# Designing a minibinder against a Chloroflexota oxidase family protein

The target is a pyridoxamine 5'-phosphate oxidase family protein from a Chloroflexota bacterium.

Target sequence: MNWLEFSAAAPELASFAAERLRDTGILILATNRADGWPRISPCEAYVVDGDLMLGMMWQSKKALDLQRDPRISLATPQAHHDAPFGDLKLYGRAIAIHDRPRKQALEDAQEAAINWRPTEPYHVFAVDIERAGFISFGKDRRMMRWSAASGLETLRHPDAGQETI

Starting binder sequence: GIKIKTYKASEVNIGGAVLETAERLGFTTDIEKKYALADVLDRFLIKQGIAAMVWFDPKADQIEVEAREEVLTDEVIAKIDAFMKSL

Structure prediction before any mutation:
Amino acid sequence: MNWLEFSAAAPELASFAAERLRDTGILILATNRADGWPRISPCEAYVVDGDLMLGMMWQSKKALDLQRDPRISLATPQAHHDAPFGDLKLYGRAIAIHDRPRKQALEDAQEAAINWRPTEPYHVFAVDIERAGFISFGKDRRMMRWSAASGLETLRHPDAGQETI
Amino acid sequence: GIKIKTYKASEVNIGGAVLETAERLGFTTDIEKKYALADVLDRFLIKQGIAAMVWFDPKADQIEVEAREEVLTDEVIAKIDAFMKSL
């Protein structure tokens, strides 16, 4: 599902991701290399016109990975070992965008956020979200997962689950 | 500078690889098939090592190839023209 549909289905997870994107403008991507090894890359990400959009330099290795194999994992960046705000992961497919109106909307969002527009060729992808996972630590710690089939589920937290190995 | 080469999307034959791409993407409408055409052209440009972006403007019915001026030489444009005609 797109970002708008995900936000309606899992509003708490979508709100967390939106806050982290406002703070950082970045997601950490995992893509599949041609040889089967994982690739980790930081990527600018924006919520624009109901899509989670990724802008990538033309022929960048992560963009070529996604053109070959659209499967993608995304993580909110984390700077602190105890994750006081939590970690969100999204899983799905990156869909290449060729829509000129959406290209313009993305560039307007980039200019508004960081006072910059691309002047070089680049790729645009929108994320088709299939699953999500969330974990936080500390006093109000939670563990959750989401899929279109199961909806949002609260799981037993691993700090409580030492006996469930 | 930036140079843009345009094609009228309705003048391009929508067959073969474009219809296969449209089916893979779940595209069924005439407008959606023109987005599939843009995707097919983009993959061709990547394969050829042509550093260009491909856009579709549905209001103008235009496929746009956007690149630095030195990329879109007469030879490169002729190659793209030939590919578009081969569809």

All structures and binding outcomes here are computed predictions, not measurements.

## The binder's second helix and its sheet

The first variant, I46R+I50M+M53Q, ranks far lower than the starting design. Before the swaps, binder I46 in helix 2 grazes target Q59, Q67 and H123, and binder I50, in the following loop, brushes target W58. Binder M53 in strand 2 rests against target P121 and Y122. The variant cannot be placed reliably on the target, so its new contacts are unknown. Trading nonpolar side chains for charged or polar ones may spoil the fit, but no single swap can be blamed. The starting design stays.

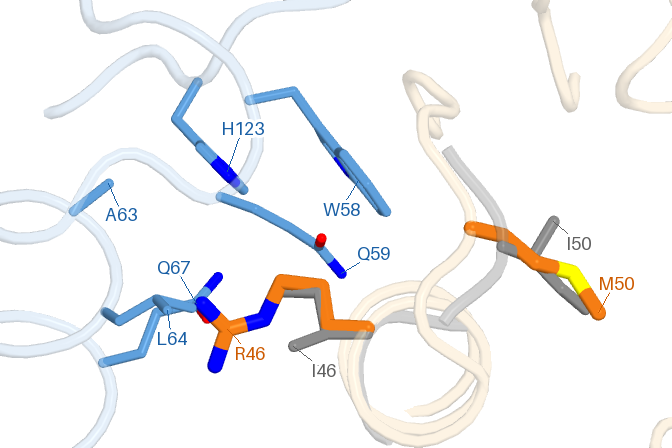
I46R and I50M, laid onto the earlier design's pose near target W58, Q59, Q67 and H123, with old side chains gray, new ones orange and target residues blue. Only one of the repeated predictions is pictured each time, with dashes for its possible hydrogen bonds; a bond that most other predictions lack is treated as absent in the text.

With R68N, in binder strand 3, predicted affinity rises. The arginine forms a salt bridge with target E120, whereas the shorter, neutral asparagine finds no lasting partner. Elsewhere, binder R43 now meets target Q67, binder I46 gains a backbone hydrogen bond to target Q59, and binder M53 reaches target K103. In exchange, binder W55 leaves target V124, and binder F56 and D57 lose their contacts with target R100. The benefit may come from this resettling of the interface, which shows how far the effects of one swap can spread. R68N is carried forward.

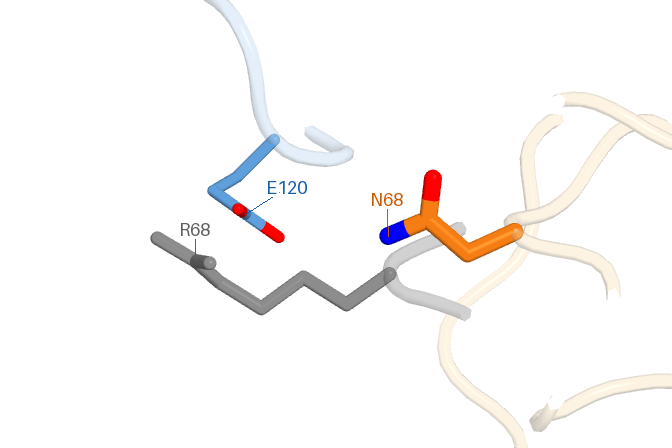
The binder's R68N swap beside target E120.

D39S+I46M+A52L is a far poorer predicted binder than the best design so far. In that design, binder D39 in helix 2 hydrogen-bonds to target H98, and binder I46 lies against target H123 while bonding to Q59. The binder's loop residue A52 just reaches target W58 and P121. No dependable binding mode emerges for the variant. Serine may be too short to replace the aspartate, or leucine may crowd the loop, but these possibilities cannot be separated. None of the swaps is kept.

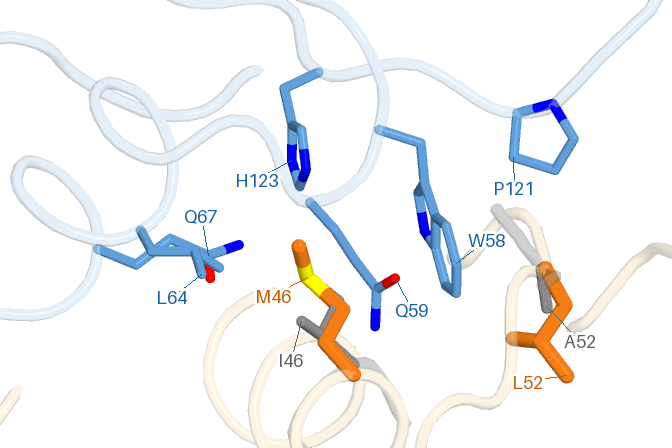
I46M and A52L, overlaid on the earlier pose among target W58, Q59, Q67, P121 and H123.

## Around target H98 and R100

The predicted effect of W55F, in binder strand 2, is positive. Tryptophan lies against target H98, D99, R100 and K103, and phenylalanine retains all of these except D99. An aromatic ring can rest on the long hydrocarbon stems of arginine and lysine, and the smaller ring may fit there more comfortably. No new contact appears to explain the gain, however. W55F joins R68N in the best design so far.

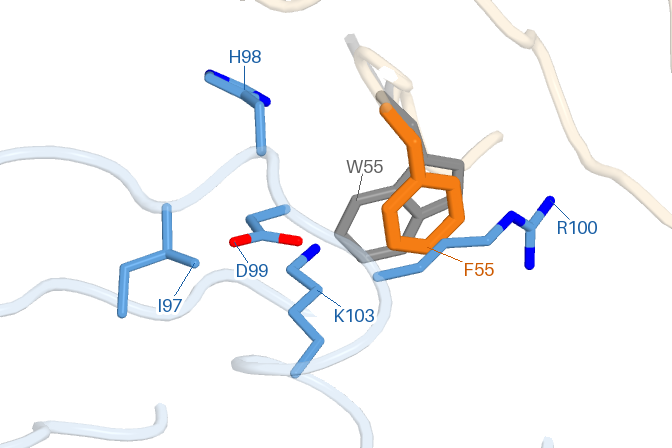
W55F with target H98, D99, R100 and K103.

Predicted affinity falls steeply with A38Q+D39L+E64D, and the variant is dropped. Binder A38 and D39, both in helix 2, sit against target H98, with D39 also supplying a hydrogen bond. Binder E64 in strand 3 makes a salt bridge to target R100. The variant's position on the target is uncertain, and each swap is a plausible cause. Glutamine needs more room than alanine, a leucine side chain cannot hydrogen-bond, and aspartate keeps glutamate's charge but has less reach.

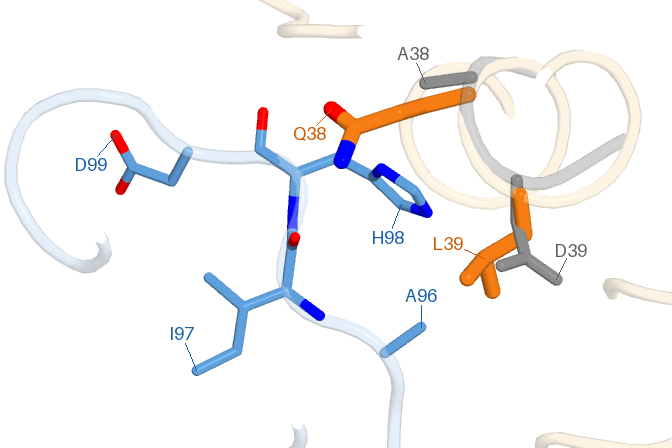
D39L and A38Q, superimposed on the earlier pose beside target A96, I97, H98 and D99.

R24K+R43Y+E66L ranks far lower and is also set aside. Beforehand, binder R24 in helix 1 touches target P70, binder R43 in helix 2 leans on target Q67, and binder E66 in strand 3 pairs with the positive charge of target R100. There is no trustworthy model of the new complex. Leucine cannot preserve that salt bridge, though the changes to the two arginines could matter just as much.

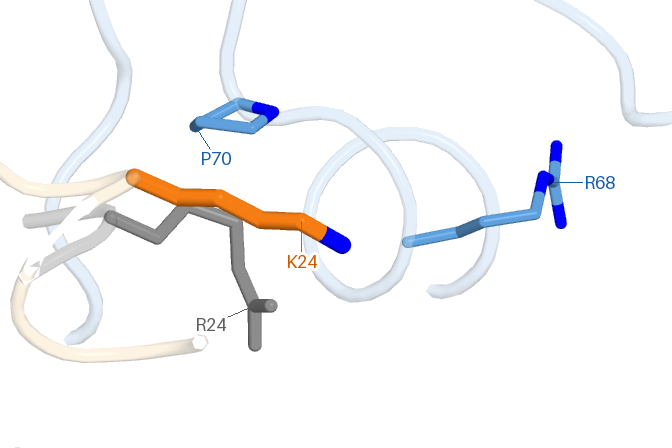
The binder's R24K swap near target R68 and P70.

## The target loop from E120 to Y122

M53F has a strongly negative predicted effect. Binder M53 nestles against target K103, P121 and Y122, and with phenylalanine the binder has no well-defined placement. Both side chains are hydrophobic, so shape is the likelier issue: a slender, flexible methionine can probably follow a surface that a rigid ring cannot. Methionine stays.

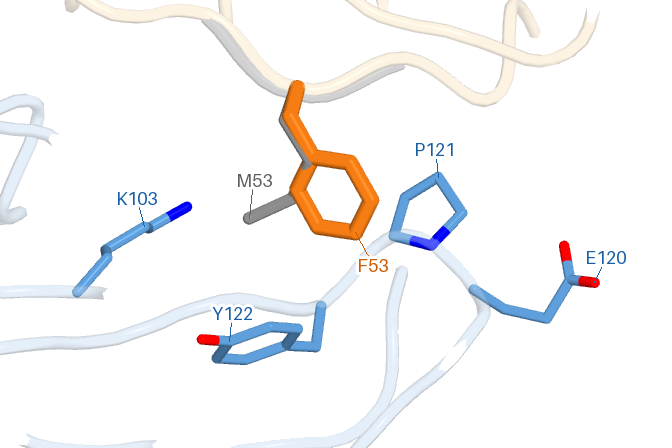
M53F, laid onto the earlier pose with target K103, E120, P121 and Y122.

I4S+I50F+N68R is a better predicted binder and becomes the best design so far. Binder N68 only skims target E120, and restoring arginine restores the salt bridge. In binder strand 1, I4 has a faint contact with target R100, while S4 has no steady partner. Binder position 50 brushes target W58 with either side chain, and binder F55 loses its contact with target H98. It is tempting to credit the salt bridge, but removing that same arginine ranked higher earlier. Its value may depend on the surrounding sequence, or the other swaps may supply the gain.

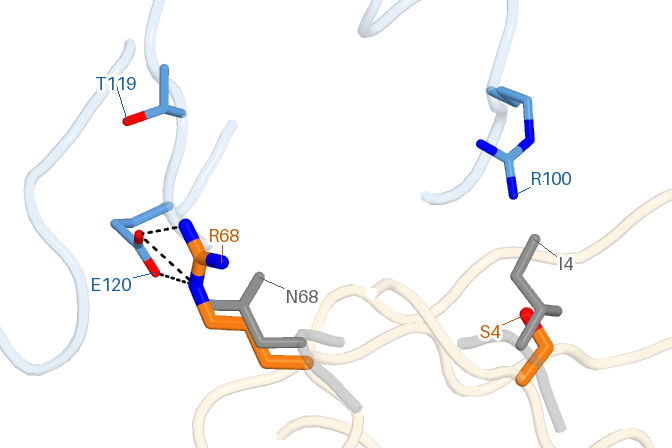
N68R and I4S with target R100, T119 and E120.

With I46T+F50I+M53D, predicted affinity falls sharply, so the best design so far is unchanged. There, binder I46 touches target W58 and H123 and makes a backbone hydrogen bond to Q59. Binder F50 grazes target W58, and binder M53 still lies against target K103, P121 and Y122. The variant yields no reliable interface. A charge at position 53 is a natural suspect, although this combination cannot establish that.

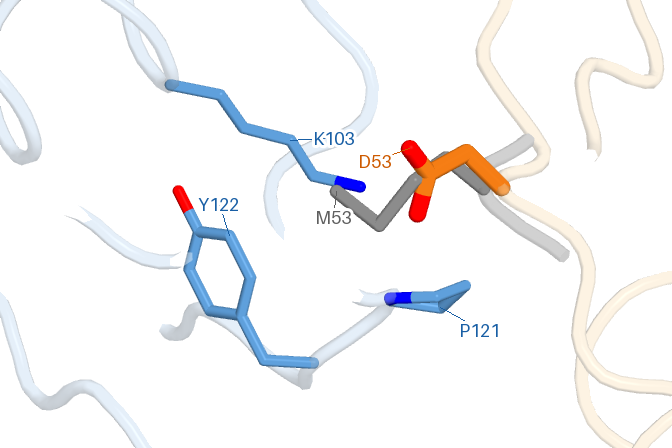
The M53D swap of this variant, overlaid on the earlier pose beside target K103, P121 and Y122.

M53D alone also ranks far lower, again without a dependable placement, and is discarded. This swap is therefore enough to cause a large predicted loss. Aspartate might seem a good partner for target K103, but it is short, costly to remove from water and poorly suited to the rings of target P121 and Y122. Together with M53F, the result suggests that the site needs both nonpolar character and a particular shape.

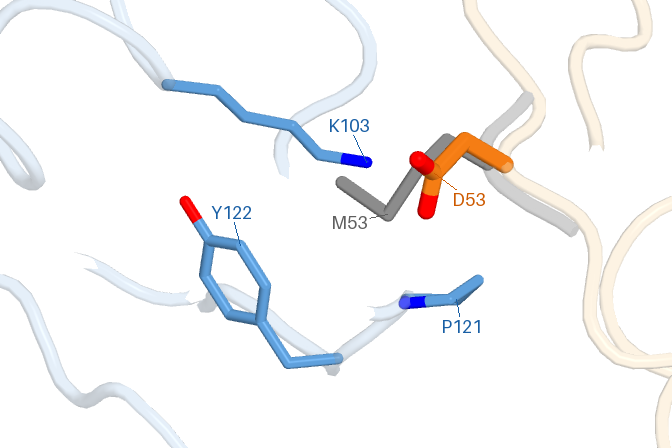
M53D alone, superimposed on the earlier pose with target K103, P121 and Y122.

## The helices facing target Q67 and P70

L25F+D42P+F55I is a much poorer predicted binder and is not kept. Before the swaps, binder L25 in helix 1 rests on target P70 and I95, binder D42 in helix 2 meets target H98, and binder F55 lies along target D99, R100 and K103. The new contacts cannot be modelled with confidence. Proline lacks the backbone NH that a helix uses for hydrogen bonding, so it may distort helix 2. Adding a ring at position 25 or removing one at 55 could also contribute.

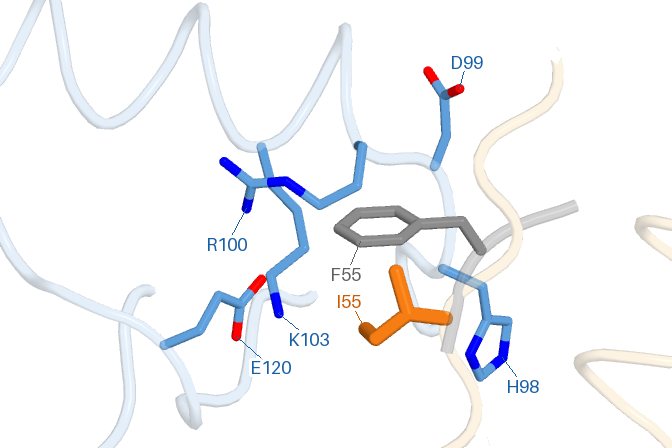
F55I among target H98, D99, R100, K103 and E120.

L25R+I46T+F50I ranks higher, and all three swaps are carried forward. Binder R25 preserves leucine's contacts with target P70 and I95 and adds a hydrogen bond to the backbone of target Q67. Binder T46 gives up target W58, keeps H123 and the backbone bond to Q59, and now both touches and hydrogen-bonds to Q67. Binder position 50 stays in light contact with target W58, while binder F55 loses target D99.

Arginine and threonine each offer a nonpolar portion plus a polar group, which plausibly suits this mixed surface, though neither is tested alone. I46T and F50I also appeared in the low-ranking variant with M53D, a reminder that one damaging swap can hide acceptable companions.

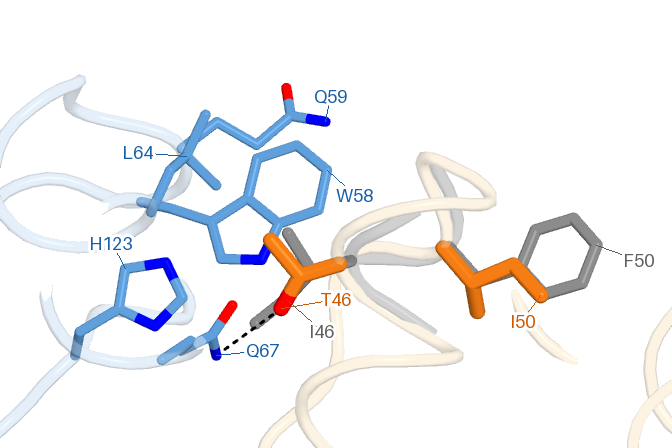
I46T and F50I near target W58, Q59, L64, Q67 and H123.

The predicted effect of T46Y is large and negative, so threonine stays. The tyrosine reaches target W58, Q59, L64 and Q67 and hydrogen-bonds to the backbone of Q59, but threonine's bond to target Q67 and its contact with H123 disappear. In helix 1, binder R24 loses target P70 and R93, and binder R25 loses its bond to the backbone of target Q67. The bulky ring may make room for itself by displacing helix 1, gaining local contacts at the expense of the wider interface.

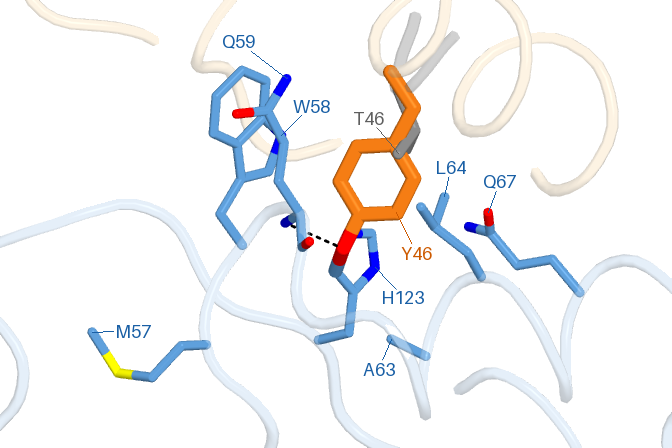
T46Y with target W58, Q59, L64, Q67 and H123.

Predicted affinity falls a long way with R25P+F56P+E64D, which is dropped. In the best design so far, binder R25 engages target Q67, P70 and I95, binder F56 in strand 2 bonds backbone to backbone with target H98, and binder E64 pairs with target R100. The variant has no convincing docked arrangement. The prolines could disturb both helix 1 and the strand's backbone pairing. E64D has appeared only alongside other swaps, so its own effect is unknown.

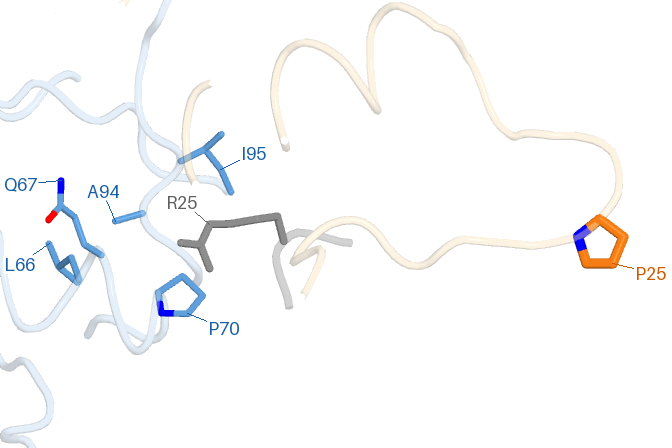
R25P, laid onto the earlier pose near target L66, Q67, P70 and I95.

R25Q+R43L+M53I ranks far below the best design so far and is not adopted. It replaces binder R25 at target Q67, P70 and I95, binder R43 at target Q67 and R68, and binder M53 at target K103, P121 and Y122. The resulting complex is too uncertain to show new contacts. Glutamine and leucine lack arginine's reach and charge, and isoleucine branches near the backbone, so it may fit poorly where methionine did. Any of these could contribute.

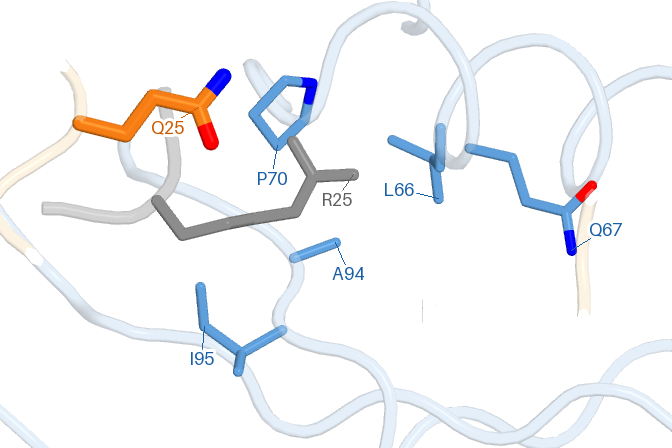
R25Q, overlaid on the earlier pose beside target L66, Q67, P70 and I95.

## The whole interface

The best design overall is the one produced by L25R+I46T+F50I. It ranks far higher than the start, and its interface is predicted with confidence. Because binder positions 50 and 68 return to their original residues, the net change is I4S+L25R+I46T+W55F.

Final binder sequence: GIKSKTYKASEVNIGGAVLETAERRGFTTDIEKKYALADVLDRFLTKQGIAAMVFFDPKADQIEVEAREEVLTDEVIAKIDAFMKSL

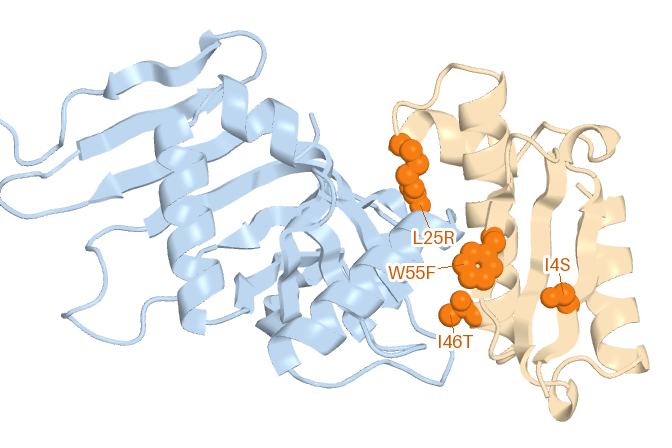
The final complex, with the target pale blue, the binder pale orange and side chains that differ from the start as orange spheres.

The predictions favor a binder that surrounds target H98 and D99. Binder V54 and F56 provide backbone hydrogen bonds, while helix 2 contributes aromatic Y35, small A38 and acidic D39 and D42. Nearby, they favor flexible, nonpolar methionine at binder position 53, against target K103, P121 and Y122, and phenylalanine over tryptophan at 55. Binder E64 and E66 complement target R100, and binder R68 pairs with target E120, although the evidence for that last bridge is mixed.

Around target Q67 and P70, the favored combination has long arginines at binder positions 24, 25 and 43 and a small, hydrogen-bonding threonine at 46. The clearest things to avoid are phenylalanine or aspartate at 53 and tyrosine at 46. With less certainty, because those swaps come in groups, the predictions also argue against prolines in the contacting helices and strand, and against removing the polar partners of target H98 and R100.